# Substitutions in a minibinder against a bdelloid 2'-5' RNA ligase family protein

An exposed strand edge beside a hydrophobic patch poses two chemical problems: a binder must satisfy backbone hydrogen bonds while fitting side chains against an uneven nonpolar surface. A 71-residue minibinder was modelled against such a site on a 2'-5' RNA ligase family protein from Bdelloidea. All structures and binding changes were computational predictions, not experimental observations.

Target sequence: MKLKEDILPFNHEFFIRVGQAFPLLNIFRVINEELQSCCNFNTFSSDNNRSNPIAEYPHLTVLDLRNAHFDYVEQFLNETKTYLPCLTELTVFYTNLRIATENFTREETRRNCAKVKQLFIVIPLVHSKDFYLYFPSL

Starting binder: QIEREGDKLVFYFPKKDKDFVDFFFEDLKNEYVKSGFPAPEDEEELKEKLLDFAASLNPRTVTIIFPPSSN

The predicted pose of the binder on its target:
Amino acid sequence: MKLKEDILPFNHEFFIRVGQAFPLLNIFRVINEELQSCCNFNTFSSDNNRSNPIAEYPHLTVLDLRNAHFDYVEQFLNETKTYLPCLTELTVFYTNLRIATENFTREETRRNCAKVKQLFIVIPLVHSKDFYLYFPSL
Amino acid sequence: QIEREGDKLVFYFPKKDKDFVDFFFEDLKNEYVKSGFPAPEDEEELKEKLLDFAASLNPRTVTIIFPPSSN
């Protein structure tokens, strides 16, 4: 998973190409239908020292990254990688948001979040043994 | 594969073990050929044609779906 993905699959160039191909895009959704994706995220990859081109989505207002891989959240929220001047609605997995923003302190992810009016945060439930004693019929 | 409805495009990427950039261009190529356009053999020329084709679709909504891996 490590070497091949670092070389090819989830890279900045793809998002530049998508932004160029769809310049009027308003809504972008990534839907991962795996039931257990909440615990299978990777940390930020090594793409920090790359080119000056920025993926531009000048009309994007809705970004839905629920259940998306962490790399999507990092790519879209990091202003050194993506420009989202009109983003008003964000759906995201809590853990990915917390990591990408470094507990909501990271300057590189502040600008793209500044105009968000509707934030939908998805939190996975981790059920303890005591939880099931309280809800035994689940 | 691509589903088109008005200004909406939906991409179905069958597996995460493939480079999804490859899936993106593969889906565009299939739709490009299905629309009657000749696919050049040169990979760089093909990618440029596919990006021009994608721009001509001019979608306002793009959805990428990764279906469940177990089937």

The binder's third strand paired with target I27 to E33, while its helices faced the target helix bearing F14. Each candidate was compared with the template, the best design up to that point. Substitutions always refer to the binder.

## F24I

Binder F24, in the first helix, rested against target F14, V18 and F22. With F24I, the binder was predicted to grip far worse. No reliable pose emerged, suggesting that a short, β-branched side chain could not replace the ring.

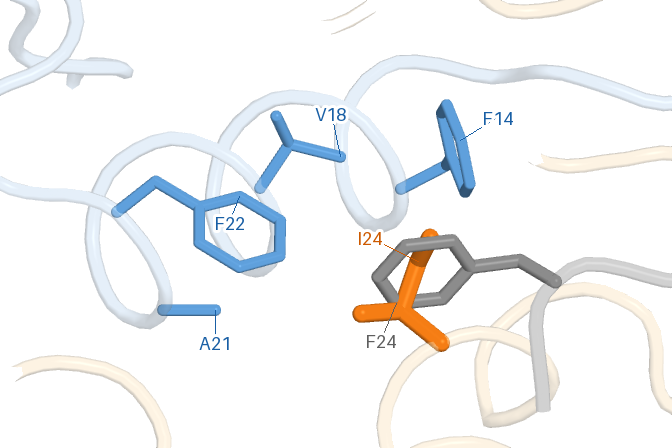
F24I near target F14, V18, A21 and F22, with the old side chain gray, the new one orange and target residues blue. Only one of the repeated predictions is pictured each time, with dashes for its possible hydrogen bonds; the text counts only contacts that most of the models share.

## V62Y

Binder V62, in the third strand, contacted target F22, L25 and F28 and formed backbone hydrogen bonds with I27 and R29. Predicted binding of V62Y was judged much poorer. The complex could not be modelled confidently; tyrosine was probably too large for this position.

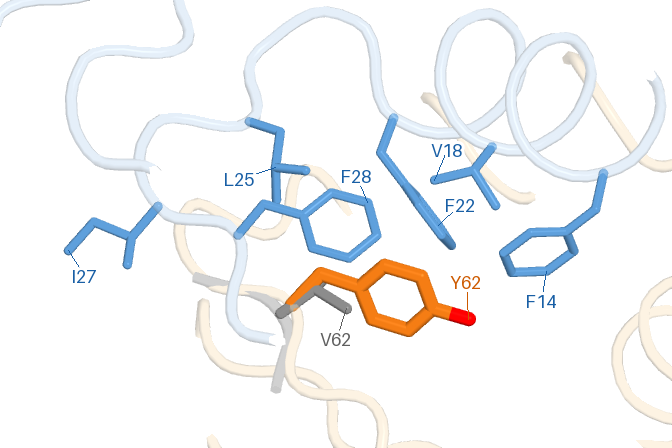
V62Y with target F14, V18, F22, L25, I27 and F28.

## I64L

Further along that strand, binder I64 touched target F28 and paired with the backbone of R29 and I31. I64L was neutral for predicted binding and was not retained. Leucine preserved these interactions and also reached target F14, so either isomer appeared to fit.

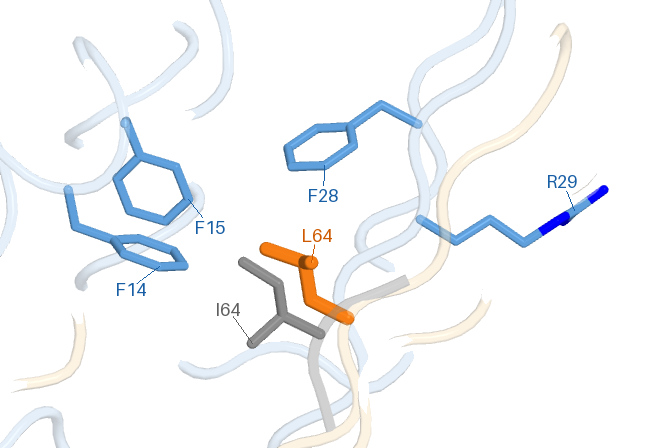
I64L with target F14, F15, F28 and R29.

## P59G/V62I

Binder loop residue P59 lay against target F22, which V62 also contacted. With P59G/V62I, the binder was expected to bind less avidly. Isoleucine kept valine's contacts, whereas glycine only grazed target F22, L24 and L25. Lost proline packing or rigidity was a plausible cause, although neither substitution was isolated.

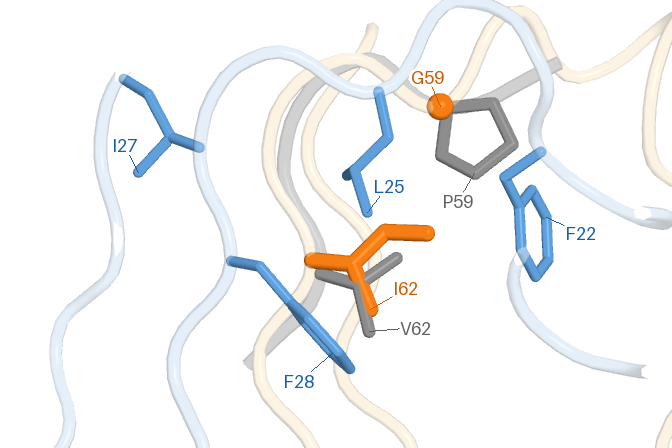
P59G/V62I with target F22, L25, I27 and F28.

## F24L

F24L placed leucine where the binder's ring met target F14, V18 and F22. The predicted grip was far weaker. No dependable pose was found, implying that hydrophobicity was insufficient even without β-branching.

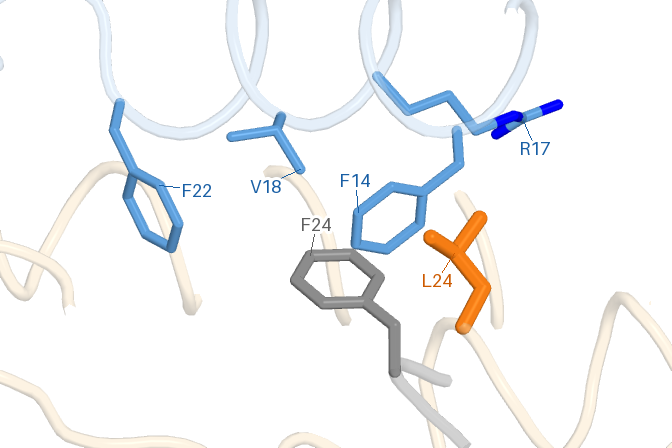
F24L with target F14, R17, V18 and F22.

## F24N

F24N introduced a small amide against the same three target residues. Its computed binding fell far below the template's. The binder could not be placed reliably, probably because asparagine filled little of the space and lacked polar partners there.

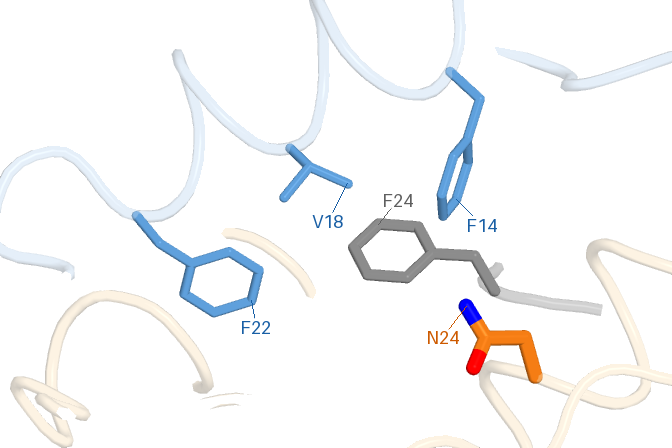
F24N with target F14, V18 and F22.

## L51R

Binder L51, in the second helix, leaned on target R17. L51R proved a heavy loss for predicted binding. No credible complex resulted; replacing a nonpolar contact with a positive charge beside another arginine may have caused repulsion.

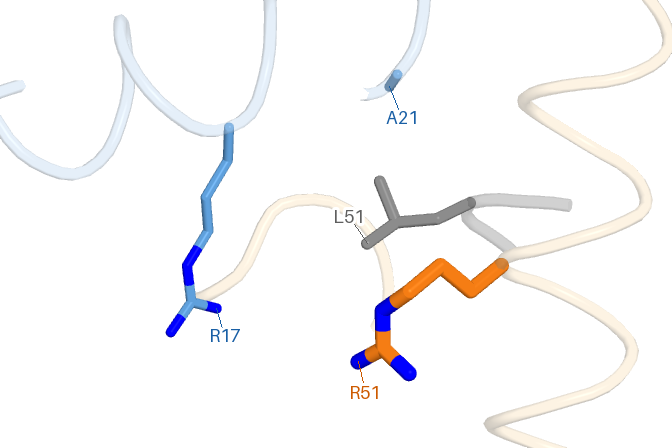
L51R with target R17 and A21.

## A55P/R60Q

Binder A55, in the second helix, brushed target A21, while loop residue R60 contacted target L24 and hydrogen-bonded through its backbone to N26 and I27. With A55P/R60Q, the binder was expected to bind far less avidly. Its placement was uncertain. Proline could have distorted the helix, but the two effects were not separated.

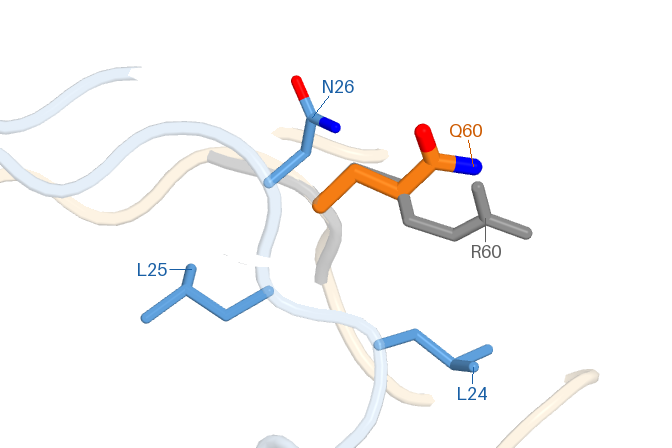
R60Q with target L24, L25 and N26.

## R60T

R60T alone shortened the binder side chain that lay on target L24. The predicted grip was about the same, and the template stood. Threonine lost that contact but kept both backbone hydrogen bonds, which apparently mattered more.

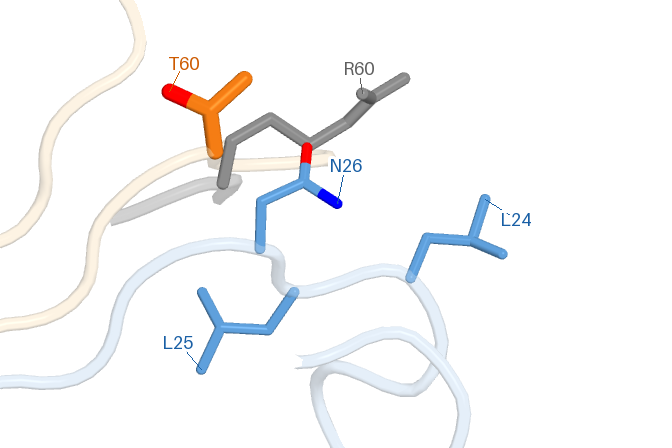
R60T with target L24, L25 and N26.

## K16S

Binder K16, in a loop, made only glancing contact with target N32. Predicted binding of K16S was judged better, and it became the template. Serine made no persistent target contact, so the contacts did not explain the gain.

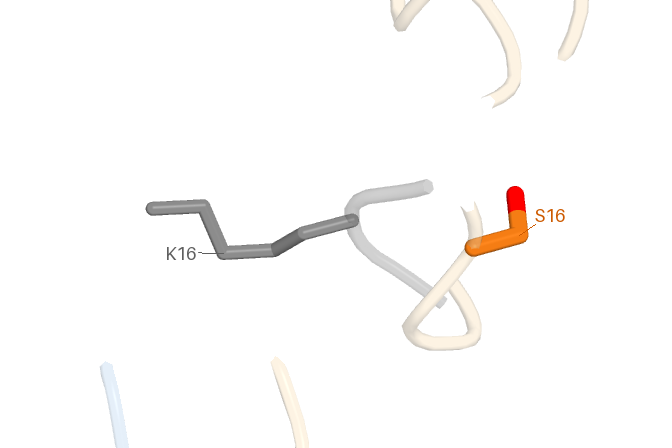
K16S in superposed binder models, with no target residue close enough to be drawn.

## R60K

R60K kept the positive charge of the binder residue beside target L24. It was neutral for predicted binding and was not adopted. Lysine retained the backbone bonds and lay against target N26 instead. Binder A54 also gained packing, and A55 a backbone hydrogen bond, with target A21, without evident benefit.

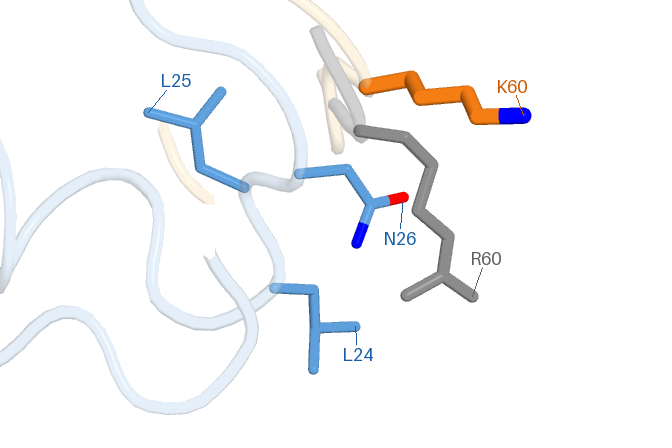
R60K with target L24, L25 and N26.

## F24Y

In this template, binder F24 contacted target F14, R17, V18, A21 and F22. With F24Y, which added one hydroxyl, the binder was expected to bind much less avidly. No trustworthy pose remained. Together with the other replacements, this suggested a snug pocket requiring a flat, wholly nonpolar ring.

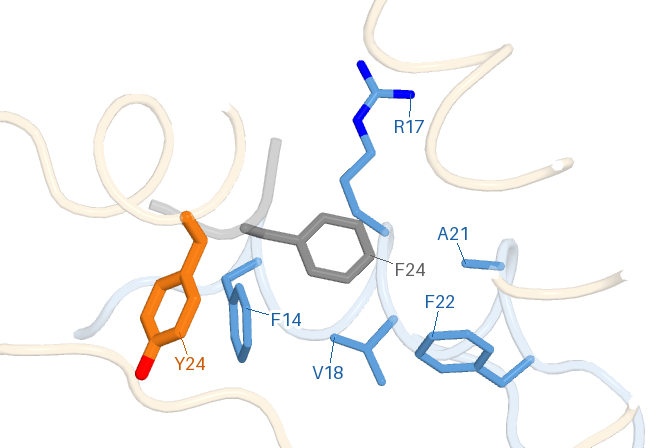
F24Y, overlaid on the template's pose, with target F14, R17, V18, A21 and F22.

## F20M

Binder F20, in the first helix, sat against target N11 and F14. With F20M, the binder was predicted to grip better, and the substitution was carried forward. Methionine kept both contacts and also reached target Y72, perhaps because its flexible chain followed the surface more closely.

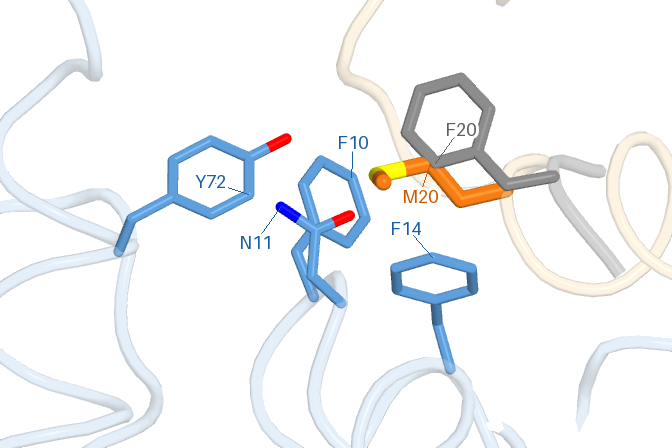
F20M with target F10, N11, F14 and Y72.

## R60I/F66Y

Binder R60 lay on target L24, while F66, in the third strand, contacted target V30, N32 and Y72 and paired with the backbone of I31 and E33. Computed binding of R60I/F66Y was judged far poorer. No convincing pose was obtained. Position 60 had tolerated threonine and lysine, which cast some suspicion on the added hydroxyl, but neither substitution was tested alone.

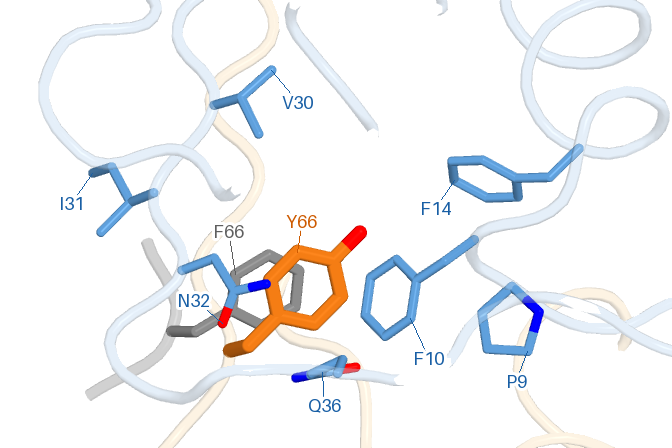
F66Y with target P9, F10, F14, V30, I31, N32 and Q36.

## N58Q

Binder loop residue N58 only skimmed target L24. N58Q was a loss for predicted binding. Glutamine made no lasting target contact. So marginal a change in contacts explained little, although asparagine may have better suited the loop's conformation.

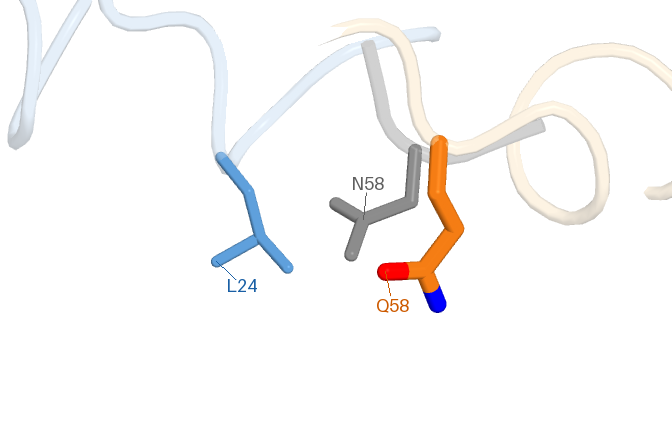
N58Q with target L24.

## T61E

Binder T61, in the third strand, rested on target I27. With T61E, the binder was expected to bind much as before, and the template was unchanged. Glutamate kept that contact and formed a salt bridge with target R29, whose benefit may have been offset by the cost of desolvating the charges.

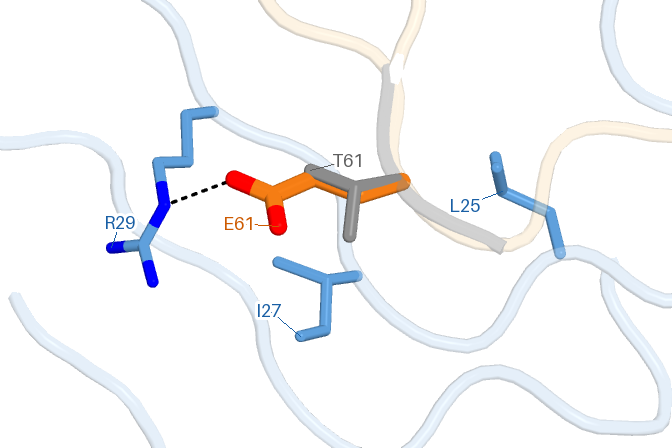
T61E with target L25, I27 and R29.

## F66K/P67V

Binder F66 contacted target V30, N32 and Y72, and the adjacent loop residue P67 lightly touched target E33. With F66K/P67V, the predicted grip improved, and both substitutions were kept. Lysine preserved the backbone bonds to target I31 and E33 but lay against P9 and F10, while valine made no stable contact. Binder F13 and I64 gained contact with target F10, and binder L51 with target Q20; binder M20 lost target Y72. Repacking around target F10 may have driven the gain, which could not be assigned to either substitution alone.

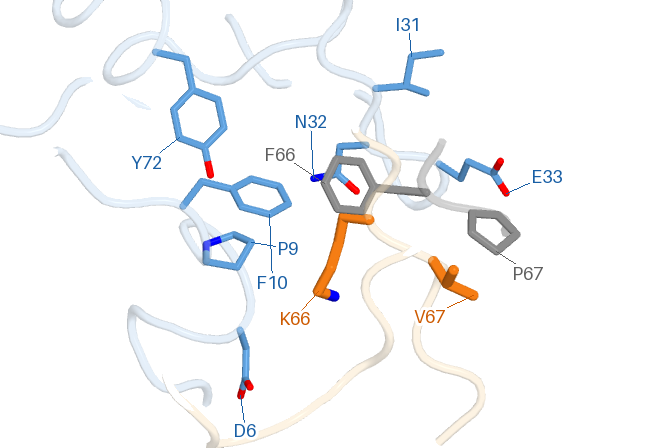
F66K/P67V with target D6, P9, F10, I31, N32, E33 and Y72.

## The final design and the requirements of the site

The best design carried K16S/F20M/F66K/P67V. It was predicted to bind far better than the starting binder, with a confidently modelled interface.

Final binder: QIEREGDKLVFYFPKSDKDMVDFFFEDLKNEYVKSGFPAPEDEEELKEKLLDFAASLNPRTVTIIKVPSSN

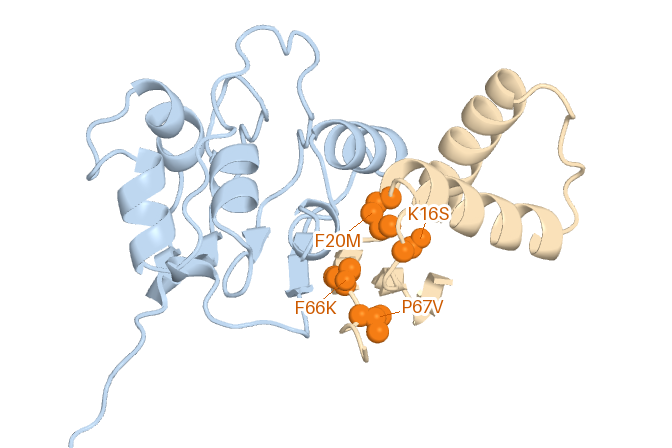
The final complex, with the target pale blue, the binder pale orange and side chains that differ from the start as orange spheres.

The predictions favored a binder that combined strand pairing with closely fitted hydrophobic packing. Binder positions 60, 62, 64 and 66 supplied backbone hydrogen bonds to target N26, I27, R29, I31 and E33. Position 62 suited a compact valine, 64 accepted isoleucine or leucine, and 60 accepted arginine, lysine or threonine. Against the target helix, binder position 24 required phenylalanine among the residues tried, 20 favored methionine, and 51 suited nonpolar leucine. Serine at 16 and the K66/V67 pair were also preferred.

The models disfavored aliphatic or polar replacements at binder position 24, a bulky ring at 62, arginine at 51 and glutamine at 58, as well as the pairs P59G/V62I, A55P/R60Q and R60I/F66Y. An extra contact or salt bridge did not by itself ensure stronger predicted binding.